Biochemist: What is the starting design, and how does it sit?

Structural biologist: It is a 68-residue minibinder against a MaoC-like domain-containing protein from Actinomycetes. Every structure and outcome here is predicted, with no binding measurements behind it.

Biochemist: So the target sequence is: MTGDTSSRSISQEQINAFGLASGGTGLIHTDPEYARRTKFGAPLVQGLYLFALVERQLAERDPKWAERGVLEATFVGPVKAGEEFHVEITDDADDADQTGRVLVRASTPEGEAIAGSAWLRSR

And the starting binder is: MAIRFFVADAQEALEALREAAKNGKVRVDYGDPPDDAAFRFLVEIVEAIERRYPEGKADEDLAALVRQ

The predicted pose of the binder on its target:
């Protein structure tokens, strides 16, 4: 059974650029002084940035995913600028293999960030 | 909880995804080119950002990537 994992950090420059391109420009992402005053103490990566990284990893794992895939995920915790962001995709051994279901888990050293699953639908 | 959407263009898809994420859960079905436009757009943005700002993967050797 093959797992697929990745790790990276996302810099403030990358966060700012993603905000300009995607519209995710809230102060919690783009203004370090504002973010310092929040309970997080640092700017946060946009959820859609993180979602795009998961999407890319799924597509790299299985080319048919982009044609017939379903991704269902919950944002369960924050990711701060510069934190290590780890994504793990594992086969779901408890499900019927006809769908190809995988579990998606992403985390930082401080906790879980994304929990979800993905599968290939039949036509 | 999960939100399915048809997407006529990337901006509509981004708006729908932002709205869905307010509830903490997002679902996207692929298999129809209009349905996946937002995710293609998002991935293209991330790839462009990584080319412009090549920091990121903690365990990746940038010198090895360049030698390709």
């Amino acid at each position: 059974m093959t797992g697929d994992t990745s790790s990276r950090s996302i810099s403030q420059e990358q966060i700012n650029a993603f905000g300009l391109a995607s519209g995710g420009t809230g102060l919690i992402h783009t203004d370090p002084e504002y973010a310092r005053r929040t309970k997080f103490g640092a700017p946060l990566v946009q959820g859609l940035y993180l979602f795009a990284l998961v999407e890319r990893q799924l597509a790299e794992r299985d080319p048919k995913w982009a044609e017939r895939g379903v991704l269902e995920a919950t944002f369960v915790g924050p990711v701060k600028a510069g934190e290590e962001f780890h994504v793990e995709i594992t086969d779901d051994a408890d499900d019927a293999d006809q769908t190809g279901r995988v579990l998606v888990r992403a985390s930082t050293p401080e906790g879980e960030a994304i929990a979800g699953s993905a599968w290939l639908r039949s036509r | 909880m999960a939100i399915r959407f048809f997407v006529a263009d990337a901006q509509e898809a981004l708006e729908a995804l932002r709205e869905a994420a307010k509830n903490g859960k997002v679902r996207v079905d692929y298999g129809d080119p209009p349905d996946d436009a937002a995710f293609r757009f998002l991935v293209e943005i991330v790839e462009a950002i990584e080319r412009r700002y090549p920091e990121g993967k903690a365990d990746e050797d940038l010198a090895a990537l360049v030698r390709q």

Structural biologist: Yes. The binder's strand pairs with the target strand around Leu71 and Ala73. Its first helix rests against target Ser22, Leu48 and Phe75, while its second crosses target Phe18 and Tyr49 to reach Arg8 and Arg56. Each trial is compared with the best design so far, the parent sequence.

Biochemist: What do G24W and V46W do?

Structural biologist: Binder Gly24 makes a backbone hydrogen bond with target Phe75, and Val46 packs against target Phe18 and Tyr49. The variant comes out far behind in the prediction, with no reliable pose. Tryptophan may overfill the space around Val46, though either edit could be responsible.

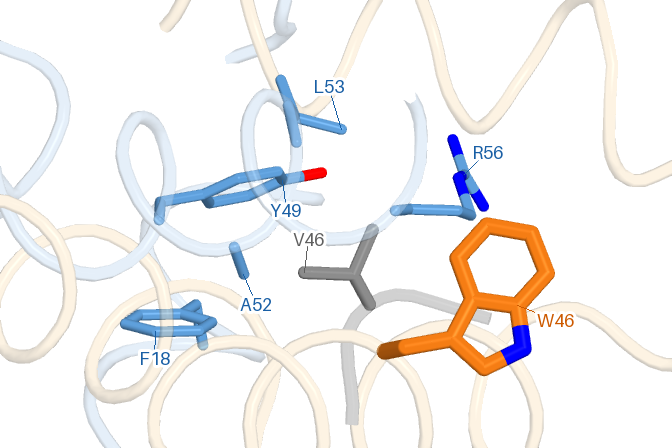
V46W laid onto the earlier pose near target Phe18 and Tyr49, with the old side chain gray, the new one orange and target residues blue. In every panel, a dashed line is a polar contact in that particular model; the discussion ignores those that don't recur across predictions.

Biochemist: How about Y30R with E47D?

Structural biologist: Binder Tyr30 hydrogen-bonds to target Glu55 and lies against Trp65, Ala66 and Gly69; binder Glu47 leans on target Arg56. This pair comes out ahead and becomes the parent sequence. Arg30 keeps the backbone bond to target Gly69, and Asp47 forms a salt bridge with target Arg56. Binder Arg27 and Asp29 gain bridges to target Glu72 and Arg121, while Lys25 loses its bridge. Better charge pairing is a plausible reason.

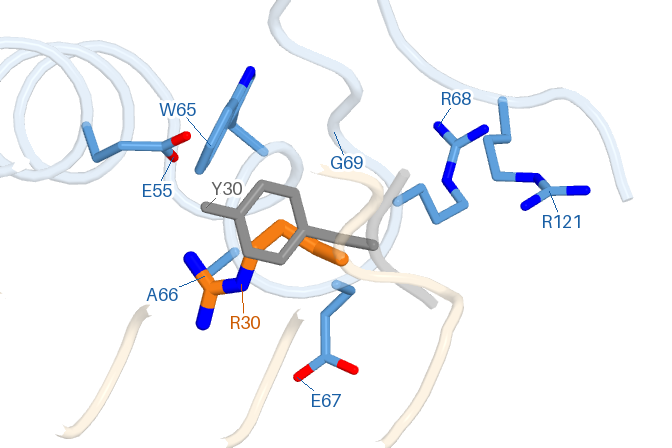
Y30R beside target Glu55, Trp65, Ala66 and Gly69.

Biochemist: And G24I, V26M and E50D?

Structural biologist: Binder Gly24 and Val26 bond to the target backbone at Phe75 and Ala73, and Glu50 bridges target Arg8 and Arg56. The prediction puts this far behind, without a trustworthy complex. Aspartate may be too short to reach both arginines, or the larger residues may disturb strand pairing.

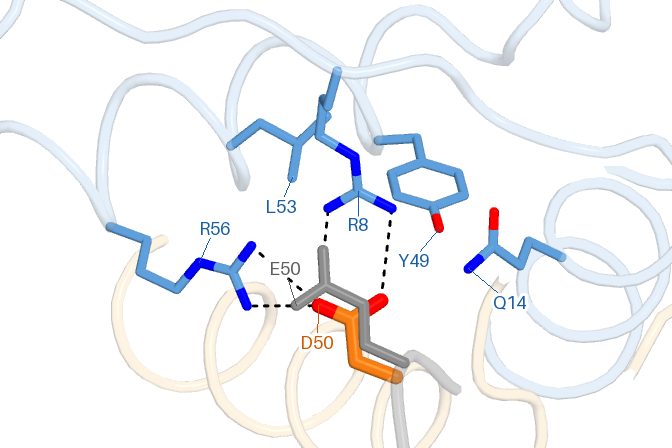
E50D with target Arg8 and Arg56.

Biochemist: What about G31E, D47Q and E50K?

Structural biologist: Binder Gly31 grazes target Glu67 and Gly69, while Asp47 and Glu50 both pair with target Arg56. The result falls far behind, and the docking is uncertain. Removing both acids and placing lysine near arginines probably turns attraction into repulsion.

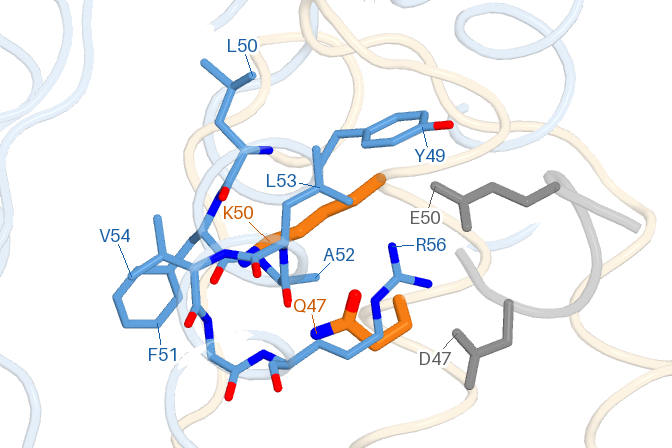
E50K and D47Q laid onto the earlier pose near target Leu53 and Arg56.

Biochemist: Where do G24R and P54R land?

Structural biologist: Binder Gly24 has its backbone bond to target Phe75, and Pro54 has no lasting contact. They come out about level with the parent sequence, which stays. Arg24 keeps the bond and also packs against target Phe75, while Arg54 remains free. So glycine is not essential here, perhaps because the bond needs only backbone atoms.

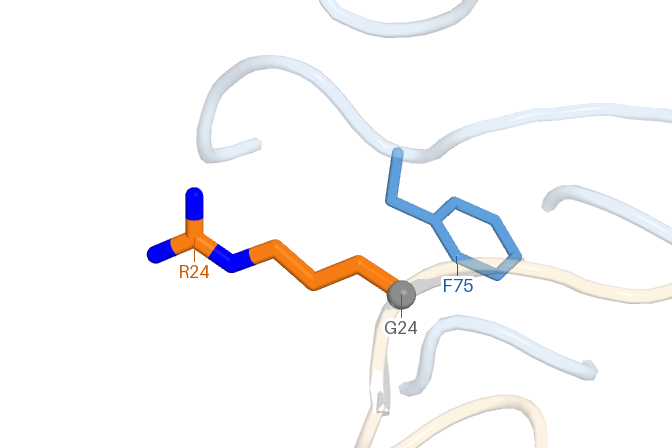
G24R next to target Phe75.

Biochemist: What happens with D29Y and L62Y?

Structural biologist: Binder Asp29 touches target Val70 and pairs with Arg121; binder Leu62 makes no steady contact. In the prediction this comes out behind. Tyr29 retains target Val70 but loses the bridge, and Tyr62 reaches target Ala17. Although binder Asp32 takes over the bridge, the first helix loses packing on target Leu48, and either loss may matter.

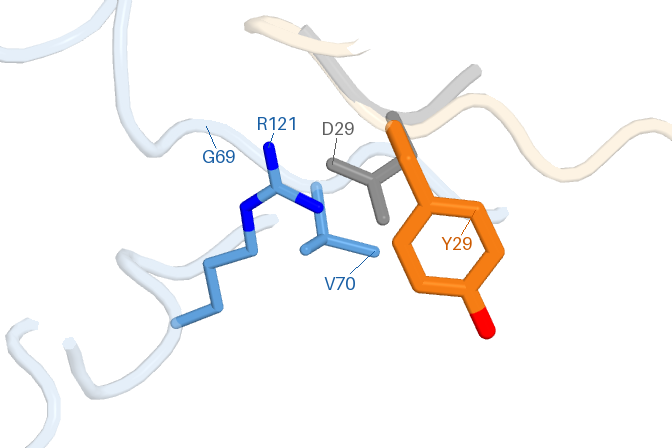
D29Y near target Val70 and Arg121.

Biochemist: And L14V, I49R and G56L?

Structural biologist: Binder Leu14 brushes target Ser22 and Leu48, Ile49 covers target Gln14, Ala17 and Phe18, and Gly56 has no regular partner. The outcome is roughly a tie, so nothing is kept. Of its old partners Arg49 holds only target Gln14, and Val14 and Leu56 make only glancing contacts. New packing by binder Ala63 on target Ala21 may help offset the loss.

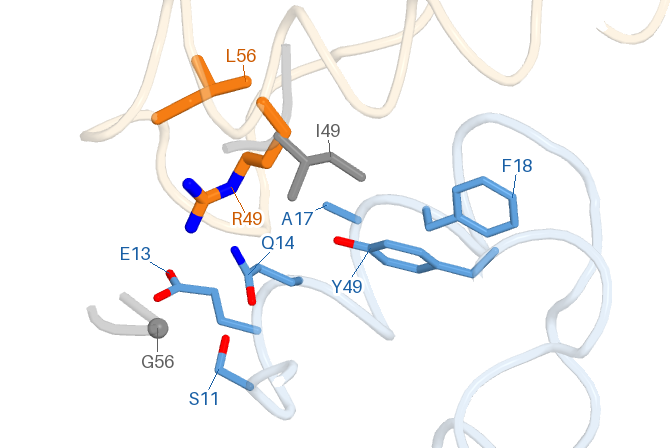
I49R and G56L by target Glu13, Gln14, Ala17 and Phe18.

Biochemist: How do R30F and F39L fare?

Structural biologist: Binder Arg30 sits on target Ala66 and Gly69, and Phe39 on target Glu55. The parent sequence stays, as this variant comes out behind. Both new side chains pack against target Glu55, and Leu39 adds target Phe51. Surrounding an acid with nonpolar groups while removing a nearby positive charge may outweigh the extra packing.

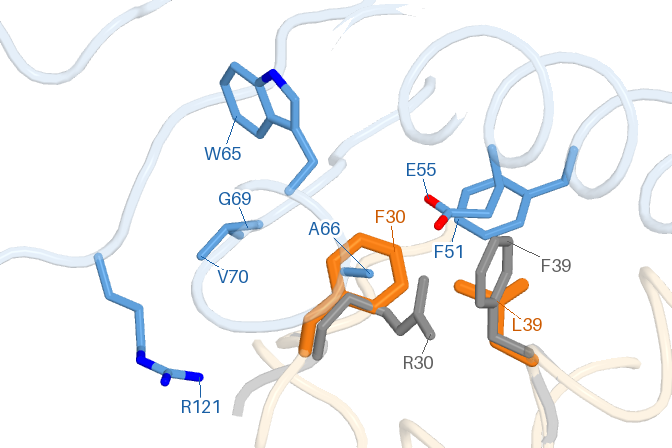
R30F and F39L around target Phe51, Glu55 and Ala66.

Biochemist: What of R18E with E50K?

Structural biologist: Binder Arg18 hydrogen-bonds to the backbone of target Ser22 and touches Gly23; binder Glu50 spans the two target arginines. Together the edits come out far behind, leaving no dependable pose. Lysine at 50 is again a suspect, although glutamate at 18 also cannot donate arginine's hydrogen bond.

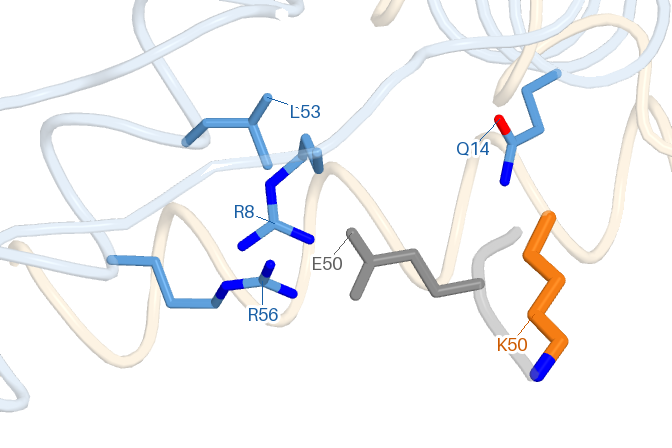
E50K laid onto the earlier pose near target Arg8 and Arg56.

Biochemist: And R27H, R40N and D47P?

Structural biologist: Binder Arg27 bridges to target Glu72, Arg40 just reaches target Ala66, and Asp47 bridges to target Arg56. The prediction places the trio behind. His27 makes a hydrogen bond to target Glu72 instead, Asn40 loses touch, and Pro47 hardly meets target Arg56. Losing two salt bridges probably hurts, and proline may distort the helix.

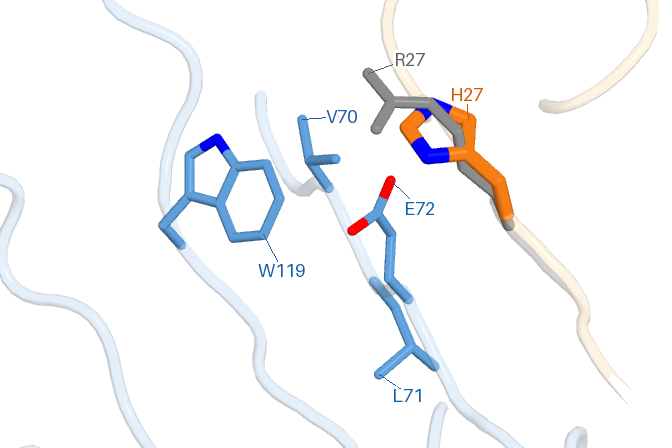
R27H with target Val70 and Glu72.

Biochemist: What comes of F39A, L42A and V66A?

Structural biologist: Binder Phe39 rests on target Glu55, Leu42 on target Phe18 and Leu48, and Val66 has no steady partner. This comes out far ahead and is carried forward. Ala39 touches target Phe51 and Glu55, Ala42 keeps target Leu48, and the third alanine stays free. Binder Leu14 now packs on target Ser22 and Leu48, and Leu17 on target Phe51. Smaller side chains may let both helices settle better, but no single edit can take the credit.

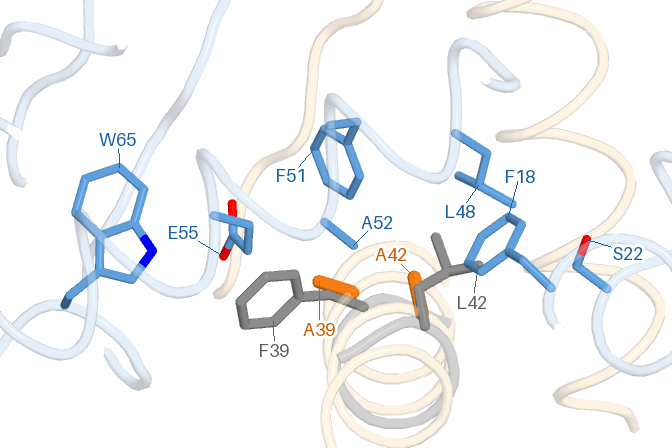
L42A and F39A facing target Phe18, Leu48, Phe51 and Glu55.

Biochemist: How about A21E, K25P and K57R?

Structural biologist: Binder Ala21 nestles against target Gly47 and Phe75, Lys25 skims the target strand, and Lys57 has no lasting contact. These come out behind. Glu21 retains only target Phe75, Pro25 still skims the strand, and Arg57 stays free. Binder Gly24 loses its backbone bond, suggesting that crowding at 21 or proline's rigidity unsettles the strand's start.

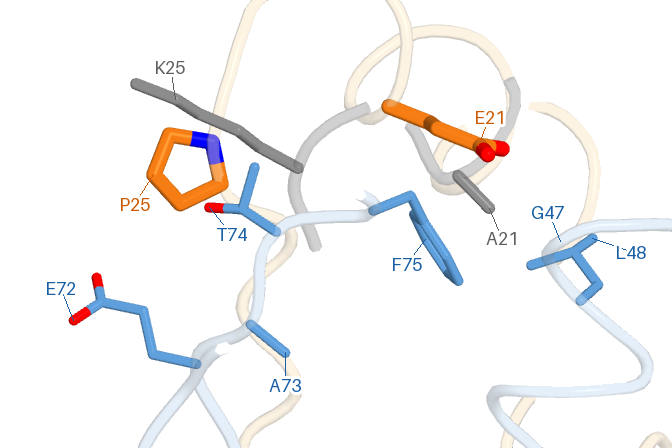
A21E and K25P near target Gly47, Ala73 and Phe75.

Biochemist: And R18L with V43W?

Structural biologist: Binder Arg18 bonds to target Ser22 and touches Gly23 and Leu48; binder Val43 sits on target Ala52, Glu55 and Arg56. Here the prediction drops far behind. Leu18 packs on target Gly24 and Leu48 without the hydrogen bond, and Trp43 shifts to target Arg56 and Ala59. Binder Leu17, Val26 and Ala39 each lose a contact, as if tryptophan props the interface open.

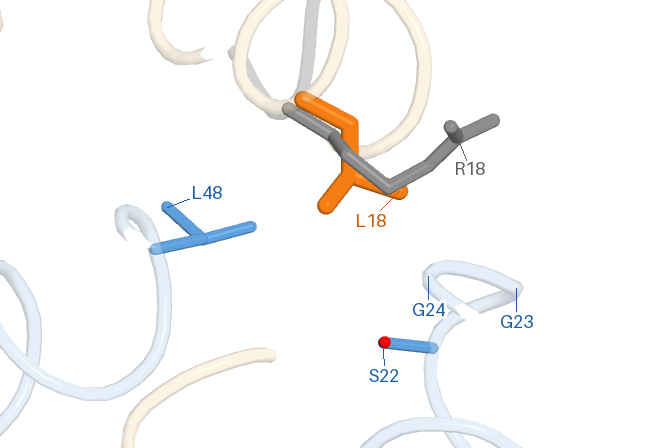
R18L by target Ser22, Gly23, Gly24 and Leu48.

Biochemist: What do A21R, D29E and R30Y give?

Structural biologist: Binder Ala21 meets target Gly47 and Phe75, Asp29 bridges to target Arg121, and Arg30 by now bridges to target Glu55. They come out far behind, with no convincing placement. Arginine may not fit at 21, and tyrosine gives up a charge pair, though the starting design docks with it.

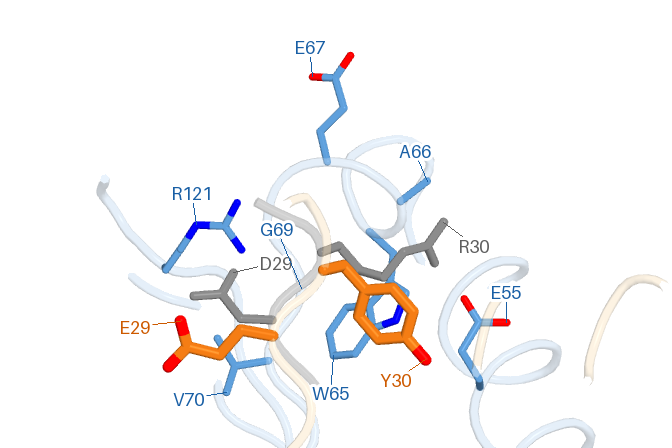
R30Y and D29E near target Glu55, Val70 and Arg121.

Biochemist: And A21K, D47T and E50R?

Structural biologist: Binder Ala21 lies against target Gly47 and Phe75, while Asp47 and Glu50 engage the target arginines. Far behind is where the prediction leaves this set, its pose unresolved. Bulk at 21 and the loss of both acids are likely causes.

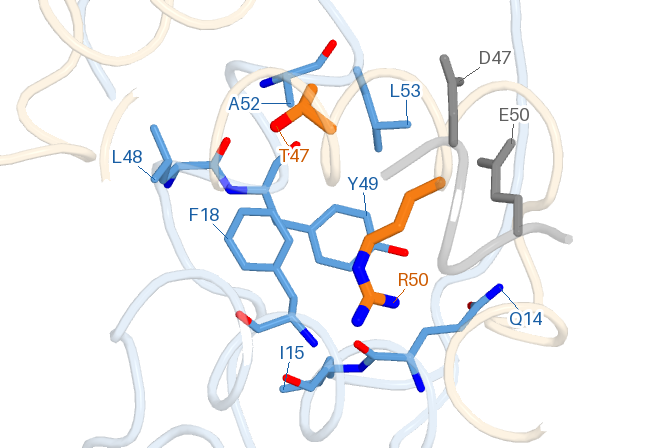
E50R and D47T laid onto the earlier pose near target Gln14, Tyr49 and Leu53.

Biochemist: What about E19Q, K22E and Y53E?

Structural biologist: Binder Glu19 and Lys22 have no steady partners; Tyr53 lies on target Glu13 and Ala17, its backbone bonded to target Gln14. The variant comes out ahead and becomes the parent sequence. Glu22 hydrogen-bonds to target His29, Glu53 packs on target Gln14, and Gln19 stays free. The new bond may help, though binder Arg18 loses its own to target Ser22, so the contacts only partly explain the gain.

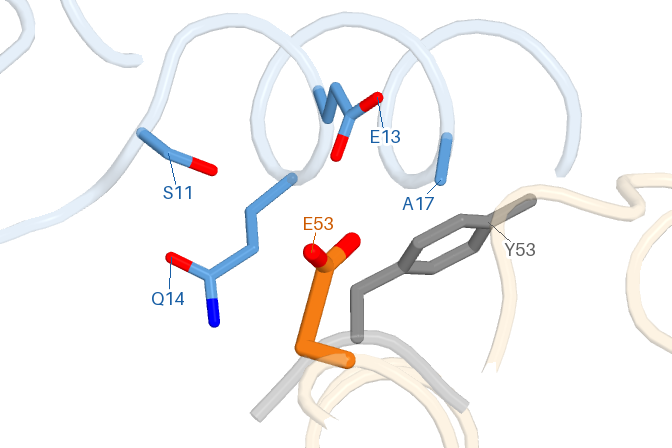
Y53E beside target Glu13, Gln14 and Ala17.

Biochemist: And A58L with L62A?

Structural biologist: Neither binder Ala58 nor Leu62 holds a steady contact. The prediction is essentially unchanged, and the parent sequence stays. Neither replacement gains a lasting contact, which probably explains the tie.

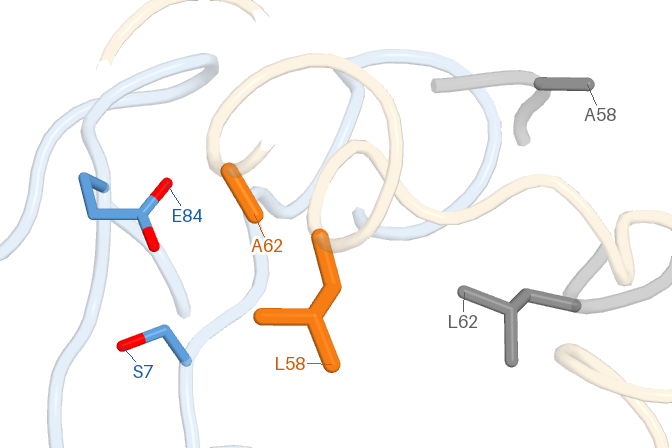
A58L and L62A with target Ser7 and Glu84, the old binder laid onto the new pose.

Biochemist: Which design is best overall?

Structural biologist: The one carrying E19Q, K22E, Y30R, F39A, L42A, E47D, Y53E and V66A. It comes out far ahead of the start, with a confidently predicted interface.

Its sequence is: MAIRFFVADAQEALEALRQAAENGKVRVDRGDPPDDAAARFAVEIVDAIERREPEGKADEDLAALARQ

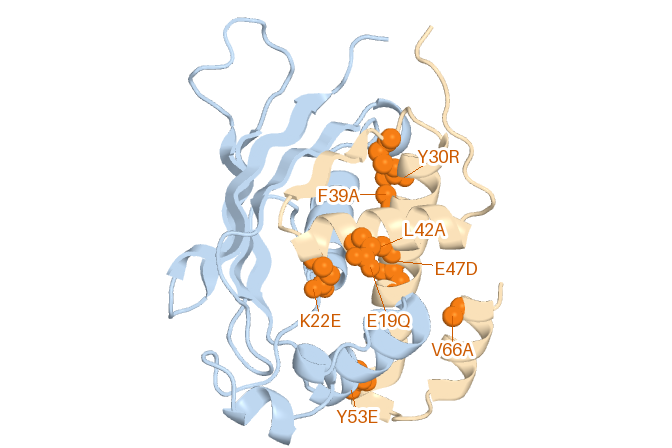
The final complex, with the target pale blue, the binder pale orange and side chains that differ from the start as orange spheres.

Biochemist: What does this target want from a binder?

Structural biologist: The predictions favor a strand whose backbone, at binder positions 24, 26, 28 and 30, pairs with target Phe75, Ala73, Leu71 and Gly69. They favor complementary charges: binder Arg27 and Arg30 for target Glu72 and Glu55, Asp29 for target Arg121, and Asp47 and Glu50 for target Arg56, with Glu50 also reaching target Arg8. Binder Glu22 offers a hydrogen bond to target His29.

Over target Phe18, Leu48, Phe51 and Phe75, they favor compact nonpolar side chains: alanine at binder positions 21, 39 and 42, valine at 43 and 46, and leucine at 14 and 17. They disfavor tryptophan at 43 or 46, long charged residues at 21, proline at 25 or 47, and replacing Arg18 or the acids at 47 and 50, especially with a positive charge at 50. Because the edits come in groups, each preference remains an inference.